The target is a Nif11 domain-containing protein from Solidesulfovibrio.

Target sequence: MPPHTPAFSPNLQWLPRRRSAMTMDNVRRLYERFETDKELRKKLYMAEGKDAREAALREAGLFFTDAEFDEMIDPLHVKCQTVEEAERFFEFRNWWDMLRRS

Starting minibinder sequence: SEEINERFARRFVKLAKEYIKTQSESVAEEIRELAREARRKLPKKEREAAANFELIVLKVPEAEPIEARLRRLAKSPGASDLERFLLEEFRAQ

Computed backbone of the complex, before any changes:
């Protein structure tokens, strides 16, 4: 049974986290903006630590968890049709991995 | 050896400073080629450090953010010699 929002909706806007197709799709959306959105890259790049990085993602409407990022790697890699596309994708993954590690 | 890592760090930082100033695509390609050379010539840890430096510089080519990231990498557990030399050289040049 799919979940159903109860009748008093204002008190239920507190859906703090969802592992859903929408938030997993945000990994793809970040990848699509990675090459062209300099200000987004800089904001994420300058974020100090995981909490700040996740807050920056939320501000951009792109929130996803570390688990969702990891789960999306294979689906996105499979969509690459050329060596060049795969190289750009792995550049993105490596960039995000570096931000998460440091 | 230490000398090899120091030479790579000097070359990487020189190109990074030039890229910050010019944002020239030919300089970006020189950085990419240097990272490929590092992958062929250096052990795994230093290859990763070179690849990380390439990403740091090419994705946010500004001196303060680059130095901040170099500091975080150099201070992290298991930092490579190349990561430490990159920070030192970036501050020196």
């Amino acid at each position: 049974m799919p979940p159903h929002t109860p009748a008093f909706s204002p008190n239920l806007q507190w859906l703090p986290r969802r592992r859903s197709a929408m938030t997993m799709d945000n990994v793809r959306r970040l990848y699509e903006r990675f090459e062209t959105d300099k200000e987004l890259r800089k904001k994420l790049y300058m974020a100090e630590g995981k909490d700040a990085r996740e807050a920056a993602l939320r501000e951009a409407g792109l929130f996803f968890t570390d688990a969702e990022f990891d789960e999306m790697i294979d689906p996105l890699h499979v969509k690459c049709q050329t060596v060049e596309e795969a190289e750009r994708f792995f550049e993105f993954r490596n960039w995000w991995d570096m931000l998460r590690r440091s | 050896s230490e000398e090899i890592n120091e030479r790579f760090a000097r070359r990487f930082v020189k190109l990074a400073k030039e890229y910050i100033k010019t944002q020239s695509e030919s300089v970006a390609e020189e950085i990419r080629e240097l990272a490929r050379e590092a992958r062929r010539k250096l052990p795994k840890k230093e290859r990763e450090a070179a690849a990380n430096f390439e990403l740091i510089v090419l994705k946010v080519p500004e001196a303060e953010p680059i130095e901040a990231r170099l500091r975080r990498l150099a201070k992290s557990p298991g930092a490579s010699d190349l990561e430490r030399f990159l920070l030192e050289e970036f501050r020196a040049q």

All structures and outcomes here are computed by a structural model, and none has been checked by measurement.

What does V60W+R72L+L73M do to the starting design? The binder's loop residue V60 rests against the target's K42 and Y45. In helix 4, R72 forms a salt bridge with target E48 and a hydrogen bond to the backbone of S102, while L73 touches M98 and S102.

Result: The variant ranks far lower, and the model cannot place it reliably. Added bulk at 60 or the loss of arginine's polar contacts could be responsible, but the replacements cannot be judged separately. The starting design remains the incumbent, the best so far.

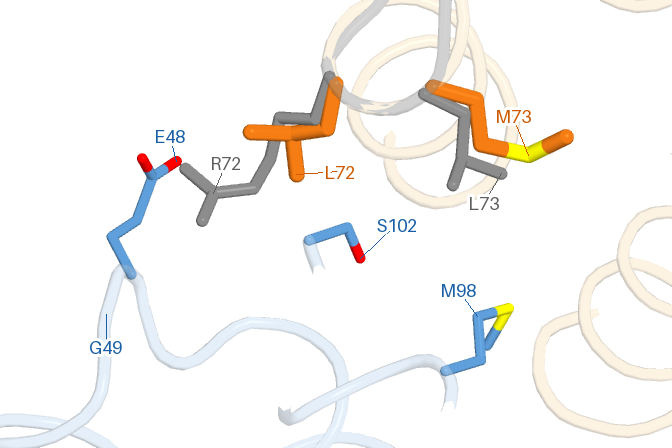
R72L and L73M laid onto the earlier pose near target E48, M98 and S102, with old side chains gray, new ones orange and target residues blue. Dashes in these pictures mark polar contacts in a single prediction; the text follows the consensus of the predictions, so the two can differ.

How does R69Q fare? From binder helix 4, R69 hydrogen-bonds to the target's S102 and to the backbone of Y45 and A47, and lies against Y45 and L99.

Result: Predicted affinity rises sharply, and R69Q is carried forward. Glutamine gives up the backbone bonds but keeps the rest. Elsewhere, salt bridges appear from binder E62 to target K38 and from binder R71 to target E48. A shorter, neutral side chain probably fits more easily beside the hydrophobic Y45 and L99, letting its neighbors settle.

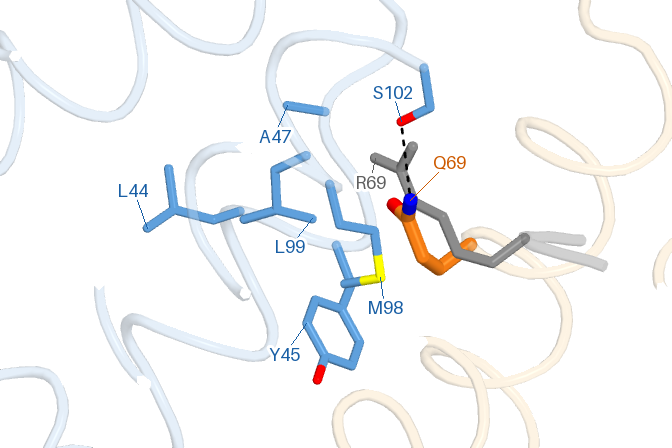
R69Q with target Y45, A47, L99 and S102.

What happens with L73Y? This leucine in binder helix 4 contacts the target's M98 and S102.

Result: The design is predicted to bind worse. Tyrosine keeps both contacts and adds a hydrogen bond to the M98 backbone. Other contacts form too, but binder L55 loses target W95 and binder I56 stops packing against Y45. The larger ring may shift the binder, trading hydrophobic fit for hydrogen bonds.

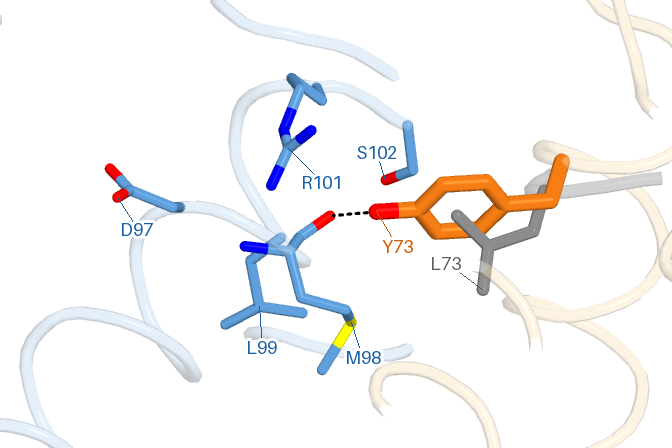
L73Y with target M98, L99, R101 and S102.

What is the effect of E64W? The glutamate, early in binder helix 4, touches the target's M46.

Result: The predicted effect is strongly negative. Tryptophan still touches M46 but finds no new partner, and binder I56 loses its packing against target Y45. The bulky ring may disturb the fit nearby, though the contacts only partly explain so large a drop.

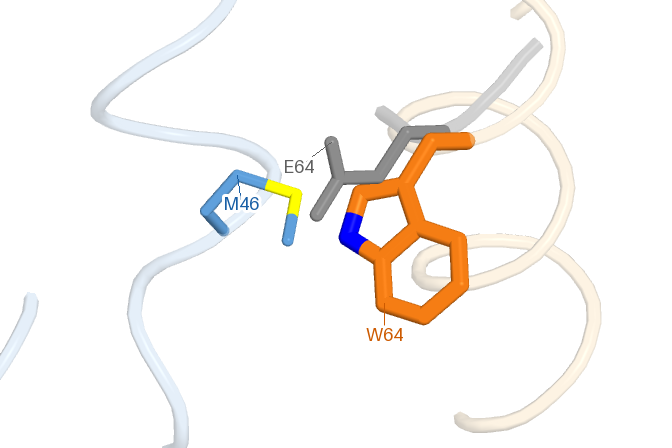
E64W beside target M46.

Where does L55H+P65G+R71Y rank? In binder helix 3, L55 lies against the target's E91, N94 and W95 and makes a backbone hydrogen bond with Y45. In helix 4, P65 sits on target K42, Y45 and M46, and R71 pairs with target E48.

Result: It ranks far below the incumbent, with no trustworthy binding pose. Histidine brings polarity to a leucine's site and glycine removes a rigid packing surface. Either could hurt, but this step isolates neither.

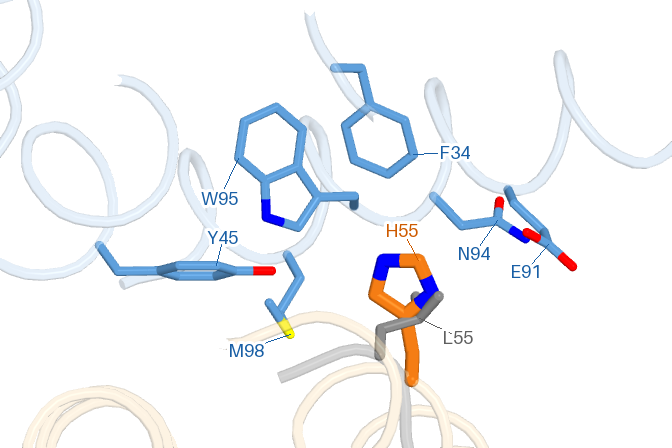
L55H with target Y45, E91, N94 and W95.

What about R71K alone? The binder's arginine forms a salt bridge with target E48, and lysine carries the same charge.

Result: Predicted affinity is essentially unchanged, and the incumbent stays. K71 has no stable contact with the target, which suggests that the bridge contributes little.

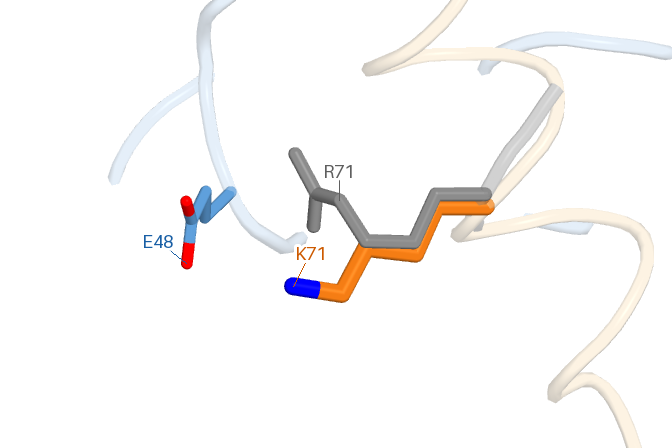
R71K near target E48.

And what does R71N do? Here the binder's partner for target E48 becomes short and neutral.

Result: This variant also ranks about level, so R71 is retained. Asparagine makes no lasting contact either. Neither the bridge nor the positive charge at 71 appears necessary.

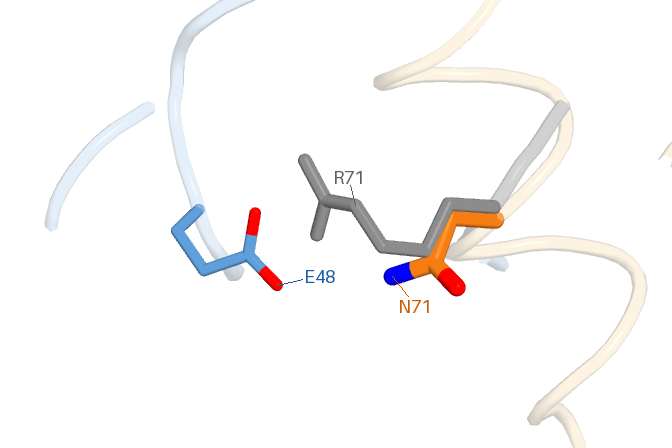
R71N near target E48.

How does I56Y+E64N+R71W compare? Binder I56, in helix 3, nestles against the target's Y45 and M98 and has a backbone hydrogen bond with Y45. Binder E64 touches target M46, and R71 pairs with target E48.

Result: The combination is far inferior by the score, and no dependable pose emerges. Since 71 has tolerated other side chains, crowding by tyrosine at 56 is a reasonable suspect, although E64N and R71W cannot be cleared.

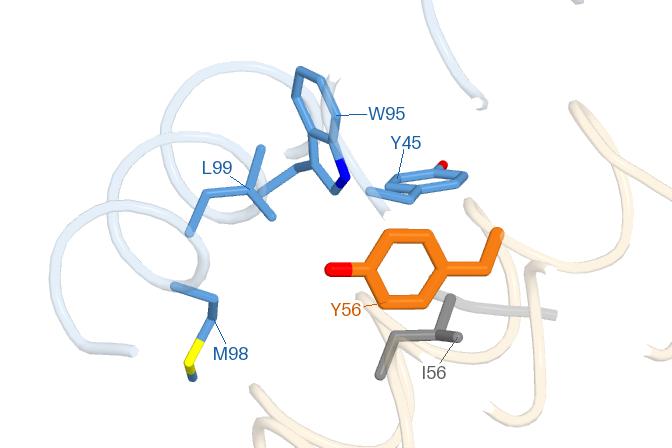
I56Y with target Y45, W95, M98 and L99.

What comes of V60D+R72N+S80T? In the incumbent, binder V60 touches the target's R41, K42 and Y45. Binder R72 hydrogen-bonds to the backbone of target Y45 and A47 and pairs with E48. S80, in a binder loop, has no regular partner.

Result: The predicted effect is neutral, and nothing is carried forward. D60 forms a salt bridge with target R41 and a hydrogen bond with Y45, N72 keeps the backbone bonds without the bridge, and T80 stays uninvolved. Binder L55 and I56 lose their backbone bonds with Y45, so gains and losses may cancel.

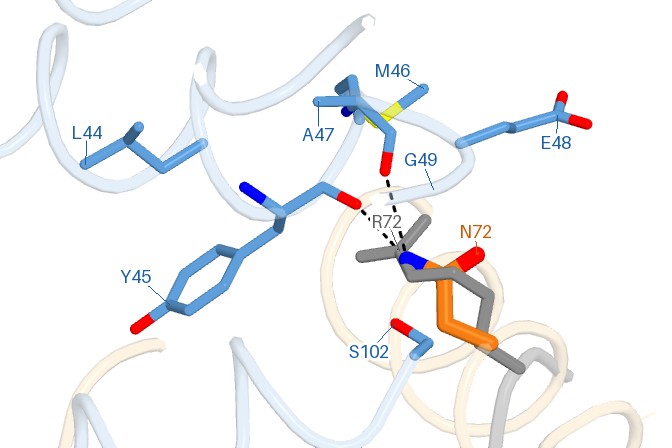
R72N with target Y45, A47 and E48.

What does L55Y change? The binder's leucine lies against target E91, N94 and W95, with a backbone hydrogen bond to Y45.

Result: Predicted affinity falls steeply. Tyrosine keeps most of these contacts but loses N94, while binder Q69 moves from target Y45 and L99 onto M98. The ring seems too large for this site, shifting the fit as far away as helix 4.

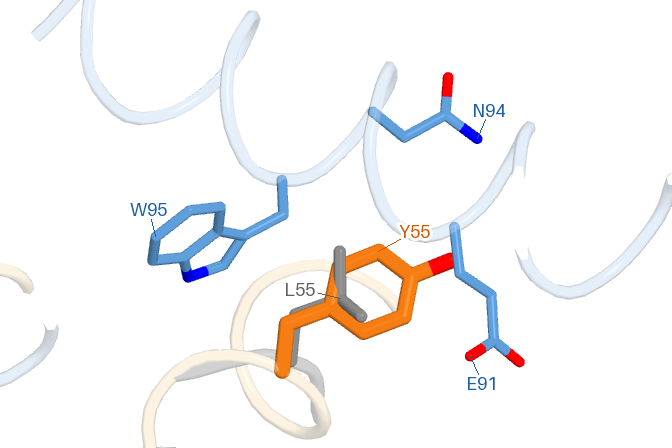
L55Y with target E91, N94 and W95.

How does K59E turn out? At the end of binder helix 3, K59 touches the target's F34, forms a salt bridge with E91 and makes a backbone hydrogen bond with R41.

Result: The variant is predicted to bind far worse, and its placement becomes uncertain. The likely cause is a negative charge put next to the acidic E91 and the nonpolar F34.

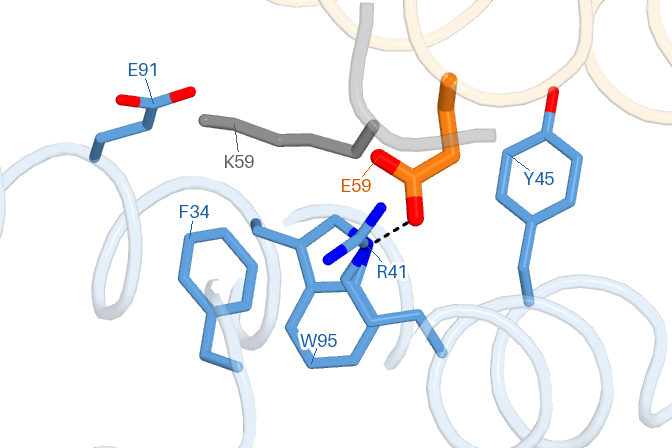
K59E with target F34, R41, E91 and W95.

What follows from N52D+P61R+Q69H? Binder N52, in helix 3, touches the target's M98, and the loop residue P61 only grazes K38. Binder Q69 lies against target Y45 and L99 and hydrogen-bonds to S102.

Result: The design ranks much lower. D52 stays on M98, R61 comes close to the like-charged target R41, and H69 touches Y45 and M98 but loses L99 and the S102 bond. Binder L55 and I56 also lose their backbone bonds with Y45. Repulsion at 61 and a poorer fit at 69 are both plausible causes.

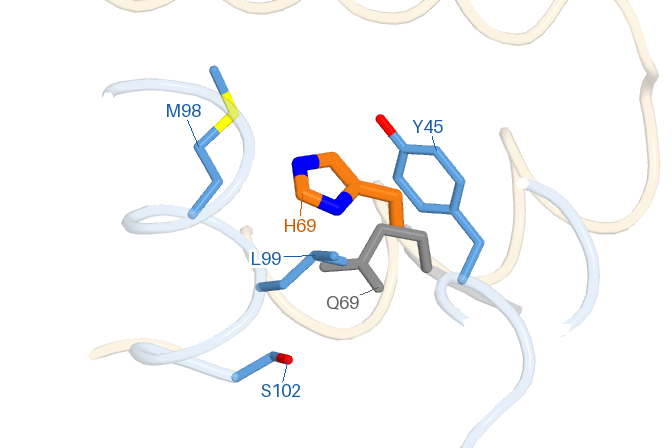
Q69H with target Y45, M98, L99 and S102.

How does N52D+K59L+R72N perform? Binder N52 touches target M98, and K59 contacts F34, E91 and R41. Binder R72 bonds to the backbone of target Y45 and A47 and pairs with E48.

Result: It is superior by the score and becomes the incumbent, with all three replacements joining R69Q. D52 adds a salt bridge to target R101. L59 trades E91 for W95 while keeping F34 and the backbone bond with R41. N72 preserves its backbone bonds, and binder K75 now pairs with target E48. The new bridges and a nonpolar residue between aromatic rings may all help, but no single replacement can be credited.

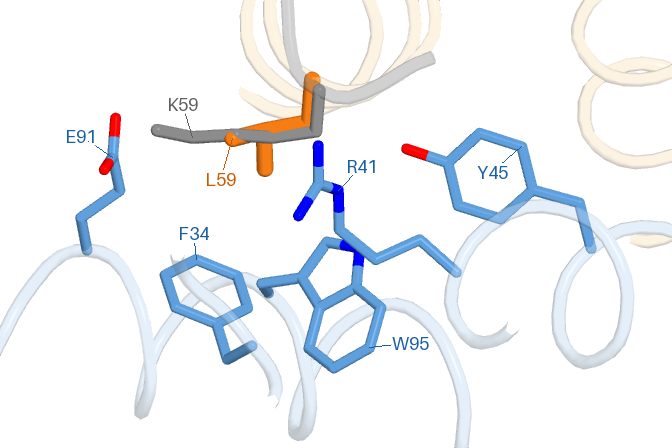
K59L with target F34, R41, E91 and W95.

What does L59A do to this incumbent? The binder's leucine touches target F34 and W95 and has a backbone hydrogen bond with R41.

Result: Predicted affinity holds roughly steady, and L59 stays. Alanine keeps only the backbone bond, so the aromatic contacts appear to add little. With lysine, leucine and alanine all workable, the earlier drop with glutamate looks more like the cost of a negative charge than of lost contacts.

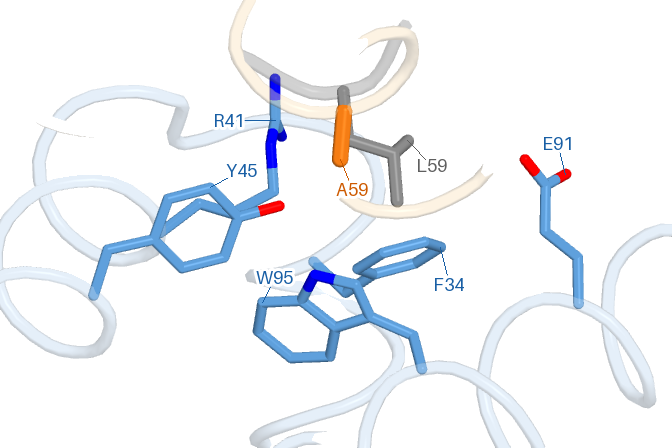
L59A with target F34, R41 and W95.

What is the outcome of P65M? This proline near the start of binder helix 4 now rests on the target's K42 and Y45.

Result: The predicted effect is severely negative, leaving no reliable model of the complex. Proline's compact ring probably both fits against Y45 and shapes the start of the helix, jobs that a long, flexible methionine would do poorly.

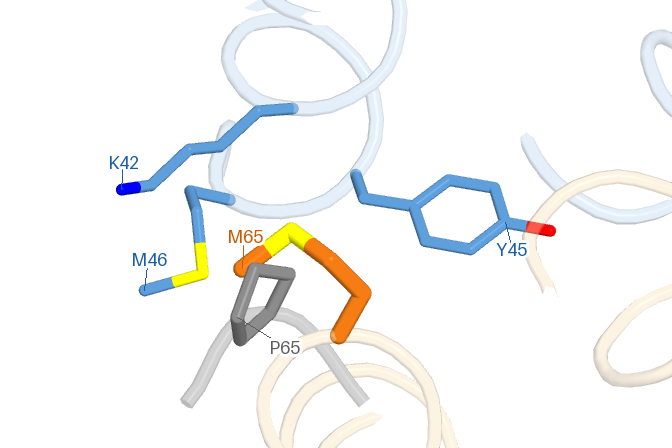
P65M with target K42, Y45 and M46.

How does E62R rank? The glutamate, in the loop between binder helices 3 and 4, forms salt bridges with the target's K38 and K42.

Result: It ranks far lower, and the model finds no convincing pose. Arginine would turn attraction to these lysines into repulsion, which is the simplest explanation.

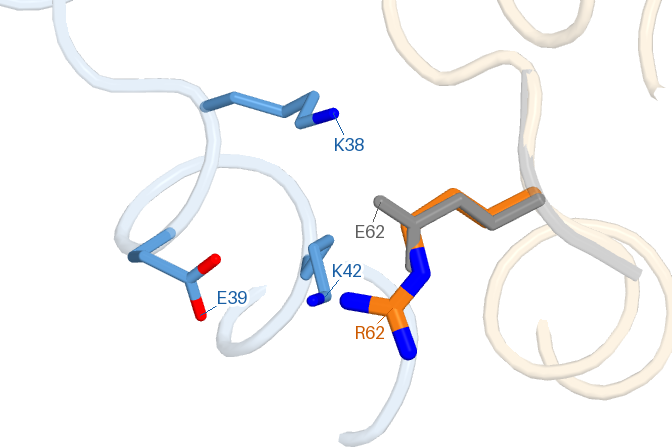
E62R laid onto the earlier pose near target K38, E39 and K42.

What happens with V60Q+P65W+K75N? Binder V60 touches target R41, K42 and Y45, P65 rests on K42 and Y45, and K75 pairs with target E48.

Result: Predicted affinity falls heavily, again without a dependable pose, and the incumbent stays. Every variant that replaces P65 has fared badly, which makes P65W a likely contributor, though the other replacements may share the blame.

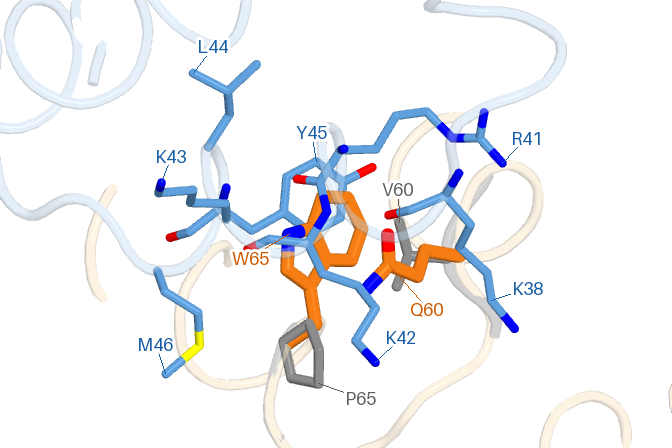
V60Q and P65W laid onto the earlier pose near target R41, K42, Y45 and M46.

The best design overall is N52D+K59L+R69Q+R72N. It ranks far above the starting design, and its interface is predicted with confidence.

Final sequence: SEEINERFARRFVKLAKEYIKTQSESVAEEIRELAREARRKLPKKEREAAADFELIVLLVPEAEPIEAQLRNLAKSPGASDLERFLLEEFRAQ

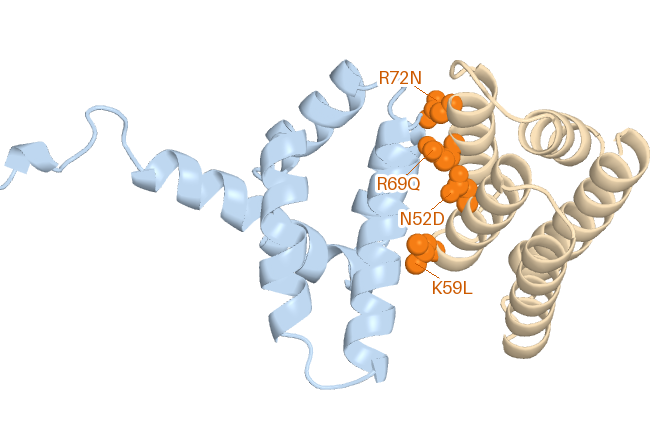
The final complex, with the target pale blue, the binder pale orange and the side chains that differ from the start shown as orange spheres.

For this target, the predictions favor a binder that fits closely around Y45 and the nearby W95 and M98, using side chains of modest size. Binder L55, I56, V60, P65 and L73 supply that surface. Leucine is preferred to tyrosine at 55 and 73, and proline is worth keeping at 65. At 69, neutral glutamine, which lies against target Y45 and hydrogen-bonds to S102, is strongly favored over arginine. At 72, asparagine is long enough to bond to the target backbone at Y45 and A47.

Around this center, the predictions favor matching charges. Binder E62 faces target K38 and K42, while binder E48 and D52 face target R101, although only position 62 is tested on its own. Position 71 can lose its salt bridge without evident cost, and 59 accepts either leucine or alanine. The changes to avoid are a positive charge at 62, a negative charge at 59, and large aromatic rings at 55, 64 or 73.